Q: What is the target?

A: An ASCH domain-containing protein from Alphaproteobacteria, possibly just one domain of it. The binder is a nanobody.

Q: Here is the target sequence: MLPEKALSVRQPWAWAIMFAGKDIENRSWQAVNHGLSVCGEIVLHAAKGMTQQEYEDAADFMASIGVTCPPPYDLWRGAVIGTVEVVDVVRESASPWFFGPRGLVLRNPKPVAPVAVNGALGYFDWQSRRTDQFPEPARWMLPRGRPQPEAPRTHDLFTATERERPT

And the starting nanobody, numbered sequentially: QVQLVEYGGGSVQAGGYLRLSCVASGSTFGLFAMGWYRQAPGKERELVASITFNGITNYADSVKGRFTISRDNAKNTVYLQMNSLKPEDTAVYYCAAQSMYSRYKLYWGQGTQVTVSS

Folding the sequences together gives this model.
Amino acid sequence: MLPEKALSVRQPWAWAIMFAGKDIENRSWQAVNHGLSVCGEIVLHAAKGMTQQEYEDAADFMASIGVTCPPPYDLWRGAVIGTVEVVDVVRESASPWFFGPRGLVLRNPKPVAPVAVNGALGYFDWQSRRTDQFPEPARWMLPRGRPQPEAPRTHDLFTATERERPT
Amino acid sequence: QVQLVEYGGGSVQAGGYLRLSCVASGSTFGLFAMGWYRQAPGKERELVASITFNGITNYADSVKGRFTISRDNAKNTVYLQMNSLKPEDTAVYYCAAQSMYSRYKLYWGQGTQVTVSS
Repeated sequence: MLPEKALSVRQPWAWAIMFAGKDIENRSWQAVNHGLSVCGEIVLHAAKGMTQQEYEDAADFMASIGVTCPPPYDLWRGAVIGTVEVVDVVRESASPWFFGPRGLVLRNPKPVAPVAVNGALGYFDWQSRRTDQFPEPARWMLPRGRPQPEAPRTHDLFTATERERPT
Repeated sequence: QVQLVEYGGGSVQAGGYLRLSCVASGSTFGLFAMGWYRQAPGKERELVASITFNGITNYADSVKGRFTISRDNAKNTVYLQMNSLKPEDTAVYYCAAQSMYSRYKLYWGQGTQVTVSS
């Protein structure tokens, strides 16, 4: 059973929380003062939006600390992707993931099968915001080179599935 | 980061059966959806069957009722039981894996030949 509250995080930072050991989610002091406090276990939502500059800056930072960021088209967006615990709020941290001015301290990331969800600000109730589609990659997200269509549908084992009954 | 090795291919007469297996290494198997694809000469690679990390299966219409996909997470292995084989099932069969954190990227095995004689 998943928690009722979710927090939206932009990619590739959401991926880093789930896969790369990112233990701090950076937020403004105003966001913290207006409700982003210790919350226990929450659903992690990967935001729909990601600009090319945001991706490149994050990937460059991750490279500087030995983390290889996935290519932008391969990141889940507009989706619940896991759970994590928000266990503290700090104004300083030795974590390489802390940029401030405030940090939500994260523990125990756990993956879940992706669920398409529209995000909202702050902690939000996510189940009423489910959708039936994941966002398509933007043009800048696609592999460079030849003009190519979107990734073939036969390469997506999570969304090509029509349920088969056990026999 | 994950490596896949297929076993069990070979030649069989029409109406026969084969069981393919695919052993995964290098990553946590329980975080992957698994699938079998096939490619016949001159045709495009097509999905035959898939199974999610929690056991939800899907089959191509051409194999429903004849093929069964299953997984054993303790052995990091996915299987394809192929019954009532037909000459049109002749192809190279590929194991594929997709991480739950990856929207599109698939990892592929080397492929194993299945030949069904009439």

What is the site like?

A: It combines loops and helices, mixing hydrophobic side chains with acidic ones. All structures and outcomes here are computed predictions, with no measurement of binding behind them. Each step is compared with the parent, the best design so far.

Q: What does Gly55Asp do in the nanobody's CDR2?

A: Predicted binding is essentially unchanged. Neither version has a reliable placement on the target, and Gly55 stays.

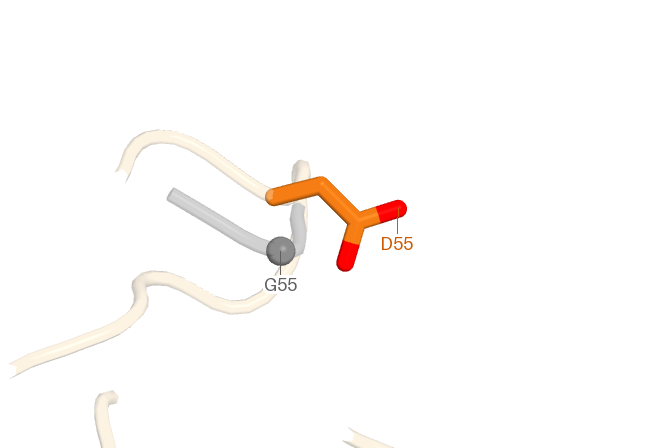
Gly55Asp, with no target residue near enough to draw; close-ups show old side chains gray, new ones orange and target residues blue. Each close-up shows one of several predicted models, with close polar atoms joined by dashes; the text counts only contacts that most of the models share.

Q: And Ser50Arg + Arg103Val, in CDR2 and CDR3?

A: The pair is predicted to bind worse. With placement still uncertain, no contact explains why.

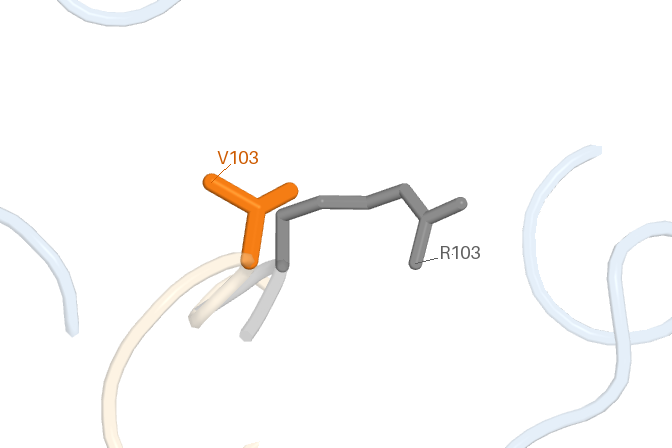
Arg103Val, with the old binder laid onto the new pose and no target residue within drawing range.

Q: What about Arg103Tyr?

A: It underperforms in silico. An aromatic ring replaces a positive charge, but there are no dependable contacts to compare.

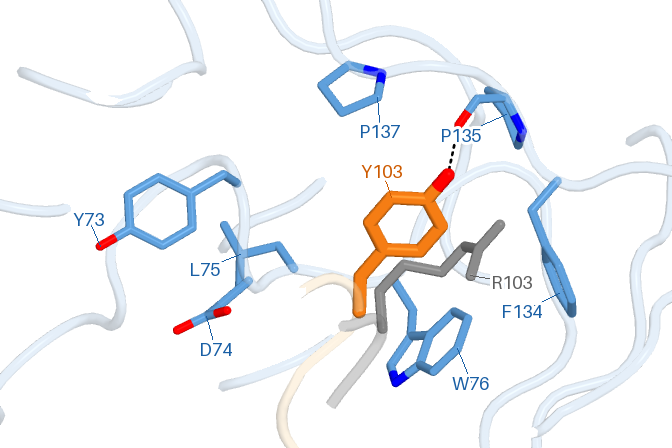
Arg103Tyr near target Tyr73, Asp74 and Trp76.

Q: Ser99Asp + Arg103Lys, both in CDR3?

A: These are predicted to impair binding. Lysine keeps the charge and aspartate adds an opposite one, but the pose remains unresolved, as does the cause.

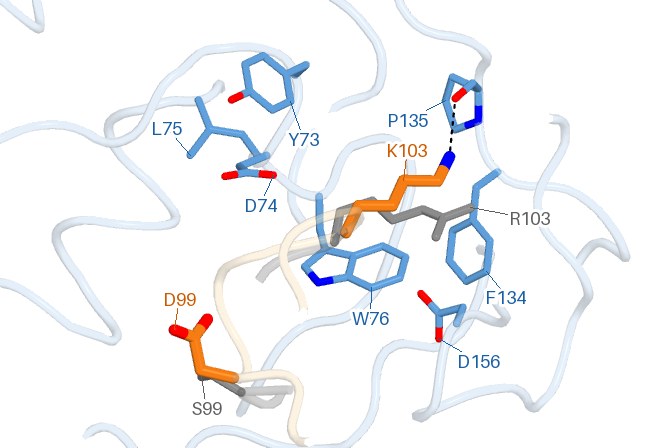
Ser99Asp + Arg103Lys with target Asp74, Trp76 and Asp156.

Q: How does Ser50Ile + Tyr104Val fare?

A: It is predicted to bind worse. These branched hydrophobic side chains yield no trustworthy pose either, so the starting design is still the parent.

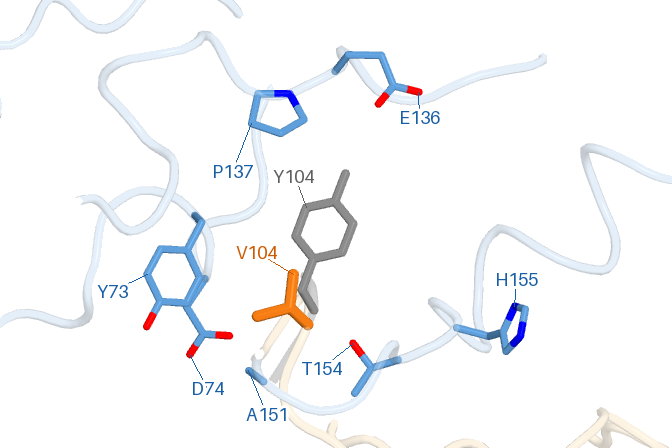
Tyr104Val near target Tyr73, Asp74 and Pro137.

Q: What happens with Tyr101Ala in CDR3?

A: The modelled interface improves greatly. A well-defined pose emerges, with Ala101 resting against target Phe19. Tyrosine may have been too bulky to let the loop settle there. This becomes the parent.

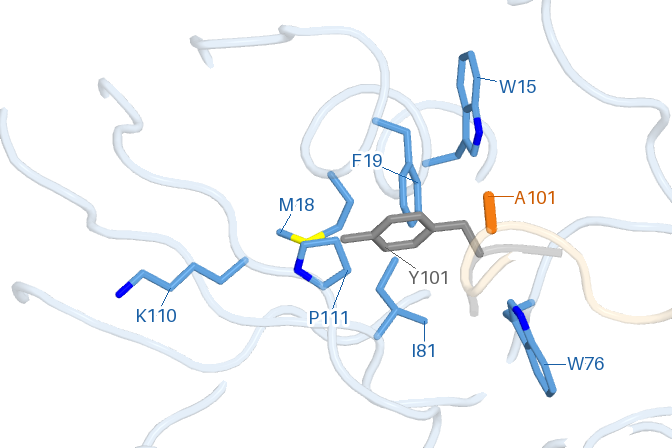
Tyr101Ala with target Trp15, Phe19 and Trp76.

Q: Next, Leu31Glu + Arg103His, in CDR1 and CDR3?

A: The variant is predicted to bind far worse, and the pose becomes uncertain. In the parent, Leu31 lies against target Pro111. Arg103 forms a salt bridge with target Asp156, touches Asp74 and Trp76, and makes backbone hydrogen bonds to Asp74. Histidine is shorter and mostly neutral, while glutamate puts charge at a nonpolar contact, so either could be responsible.

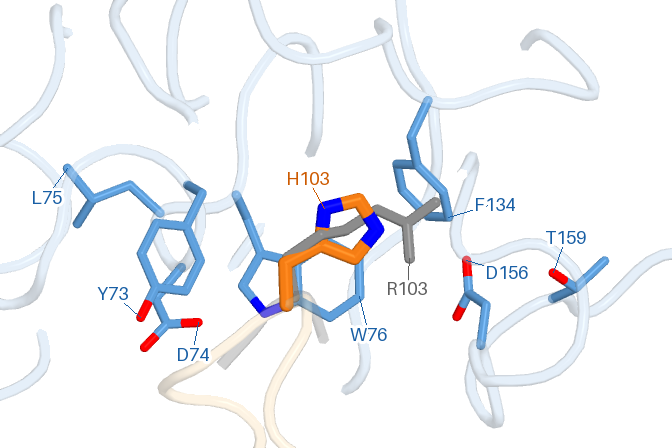
Arg103His with target Asp74, Trp76 and Asp156.

Q: And Arg103Ile alone?

A: It underperforms badly in silico, with no reliable pose. Isoleucine cannot form the salt bridge to target Asp156, suggesting that arginine's reach and charge help anchor CDR3.

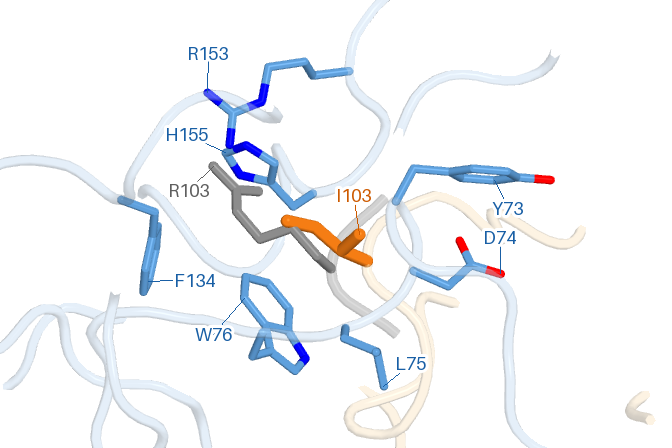
Arg103Ile near target Tyr73, Asp74 and Trp76.

Q: What does Leu31Gln + Ser50Phe do?

A: Predicted binding holds about level. Gln31 gives up leucine's contact with target Pro111, while Phe50 leans on target Leu157, which serine only grazes. The changes may cancel, or both may matter little. Neither is kept.

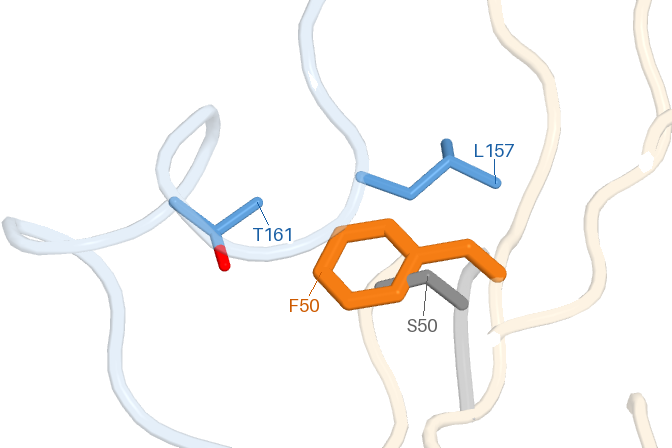
Ser50Phe beside target Leu157 and Thr161.

Q: Leu31Glu + Ala101Val?

A: The modelled interface deteriorates sharply, leaving the placement in doubt. Valine may crowd target Phe19, where alanine fits, or glutamate may be unwelcome near target Pro111. Neither mutation appears alone, so the cause stays open.

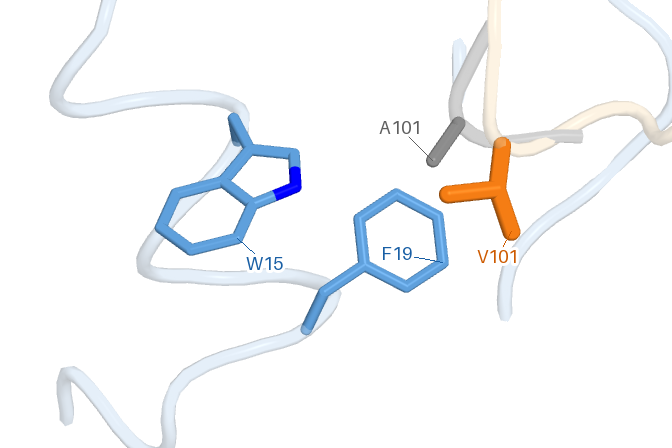
Ala101Val beside target Trp15 and Phe19.

Q: What about Asn54Glu in CDR2?

A: It is predicted to improve binding, and joins the parent. Asparagine has no consistent partner, whereas the longer glutamate just brushes target Ala113. Extra reach may help, though so light a contact hardly explains the gain.

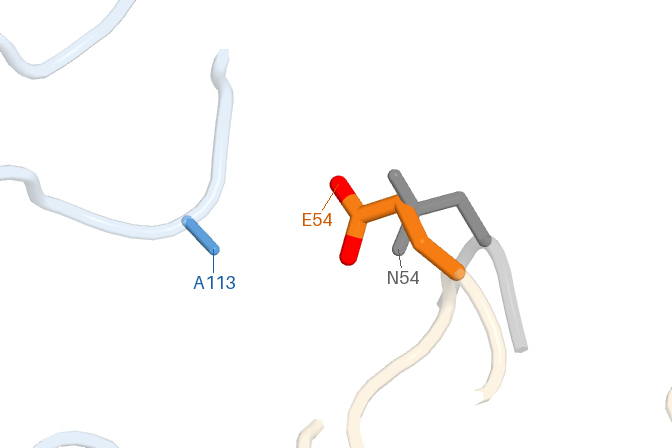
Asn54Glu beside target Ala113.

Q: And Arg103Pro + Tyr104Asn?

A: This pair is predicted to bind much worse, and no clear pose survives. Proline lacks both arginine's charge and a backbone NH to donate. Asparagine removes the ring that Tyr104 sets against target Tyr73 and Pro137. Both plausibly disturb the stretch that hydrogen-bonds to target Asp74.

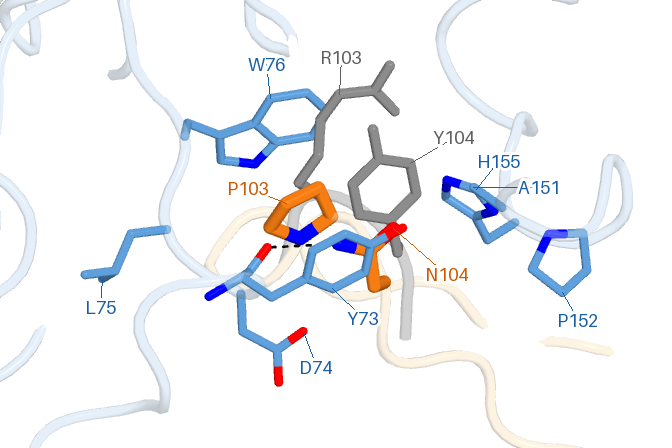
Arg103Pro + Tyr104Asn near target Tyr73, Asp74 and Trp76.

Q: How about Asn58Asp + Ala97Arg, in CDR2 and CDR3?

A: They are predicted to impair binding severely, and the placement becomes unreliable. In the parent, Asn58 meets target Ala160, and Ala97 lightly touches target Leu157. Charges may suit these nonpolar neighbours poorly, and arginine may not fit, but the effects cannot be separated.

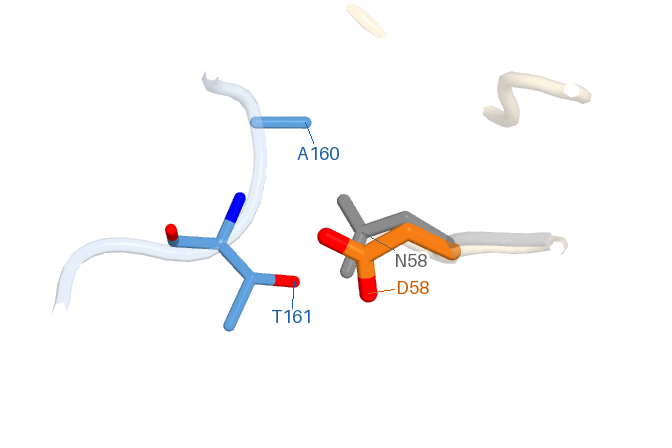
Asn58Asp near target Ala160 and Thr161, with the variant laid onto the earlier design's pose.

Q: What does Ala101Met do?

A: It underperforms by a wide margin in silico. Methionine keeps the contact with target Phe19 and adds one with Trp15, so touching more of the target is not enough. Taken with tyrosine and valine, it suggests that this position has room only for something small.

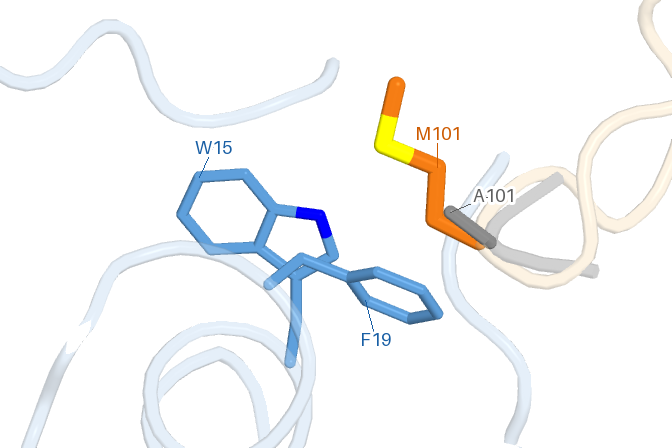
Ala101Met beside target Trp15 and Phe19.

Q: And Asn58Leu?

A: The modelled interface is about as good as before. Leucine sits against target Ala160 just as asparagine does, so extra hydrophobicity seems to add nothing here. Asn58 stays.

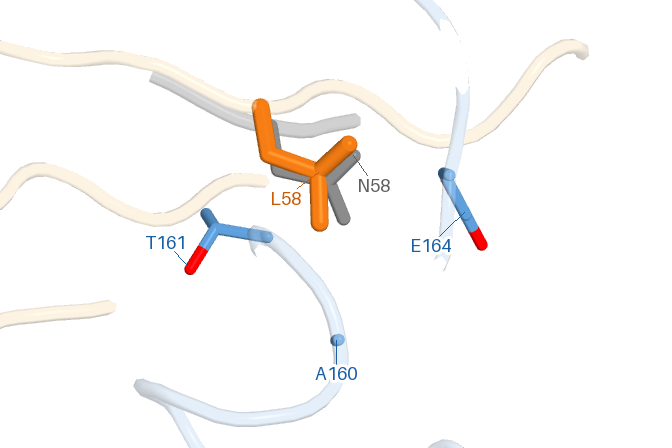
Asn58Leu with target Ala160, Thr161 and Glu164.

Q: Tyr104Leu?

A: It is predicted to bind worse. The backbone hydrogen bond to target Asp74 persists, but the contacts with Tyr73 and Pro137 disappear. A flat ring probably spans those two better than leucine can.

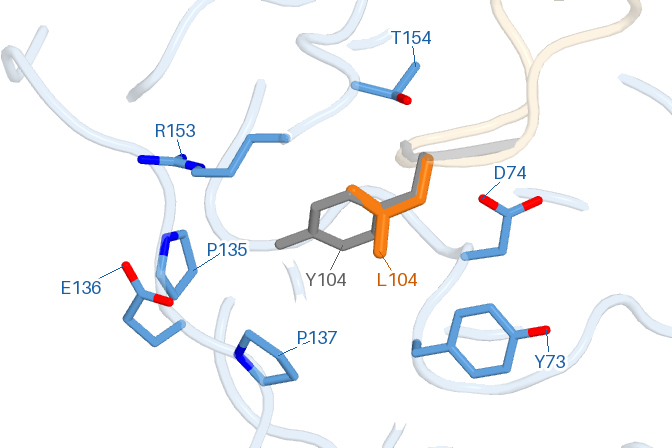
Tyr104Leu with target Tyr73, Asp74 and Pro137.

Q: What about Ser99Phe + Met100Val in CDR3?

A: The pair outperforms the parent in silico and is kept. Ser99 only skims target Phe158, whereas Phe99 settles against target Phe19. Val100 retains methionine's contacts with target Pro111 and Phe158 and its backbone hydrogen bond to Trp76, while trading Val112 for Phe19.

In CDR2, Phe53 now meets target Val112 and Phe158, and Glu54 hydrogen-bonds to the backbone of target Ala113. Fuller coverage of this hydrophobic patch is a plausible reason, though neither mutation can be credited alone.

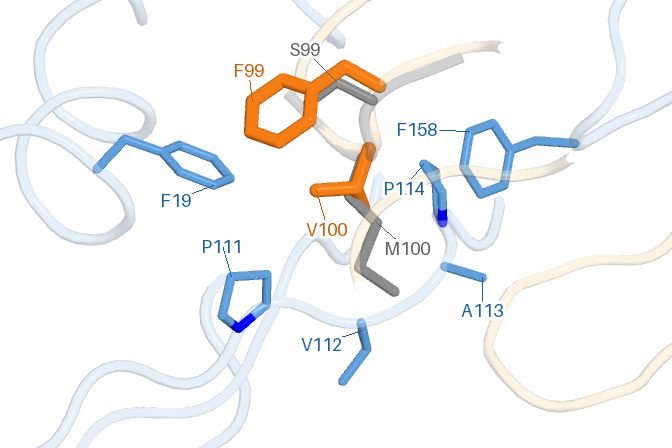
Ser99Phe + Met100Val with target Phe19, Pro111, Val112 and Phe158.

Q: Which design is best overall?

A: The one carrying Asn54Glu + Ser99Phe + Met100Val + Tyr101Ala. It has a confidently modelled interface and is predicted to bind far better than the start.

Its sequence is: QVQLVEYGGGSVQAGGYLRLSCVASGSTFGLFAMGWYRQAPGKERELVASITFEGITNYADSVKGRFTISRDNAKNTVYLQMNSLKPEDTAVYYCAAQFVASRYKLYWGQGTQVTVSS

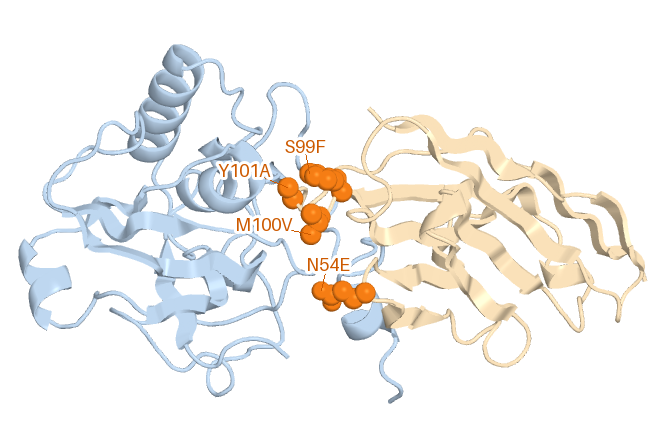
The final complex, with the target pale blue, the binder pale orange and side chains that differ from the start as orange spheres.

Q: What does this target want from a binder?

A: The predictions favor an interface led by CDR3. Around target Phe19, they favor hydrophobic Phe99 and Val100 alongside a small Ala101. Next come Arg103, long and positive enough to pair with target Asp156, and an aromatic Tyr104 against target Tyr73 and Pro137. Hydrogen bonds from binder residues 100 and 102 to 105, mostly through the backbone, fasten the loop to target Asp74 and Trp76.

Target Leu157 and Phe158 form another hydrophobic patch, covered by binder residues including Ala33, Tyr37, Phe53, Gln98 and Leu106. Glutamate at binder position 54 is favored for reaching target Ala113, while position 58 accepts asparagine or leucine.

The predictions argue against bulk at binder position 101, replacing Arg103, or removing the ring at 104. New charges at 31, 58 and 97 also look risky, although that evidence comes only from paired mutations.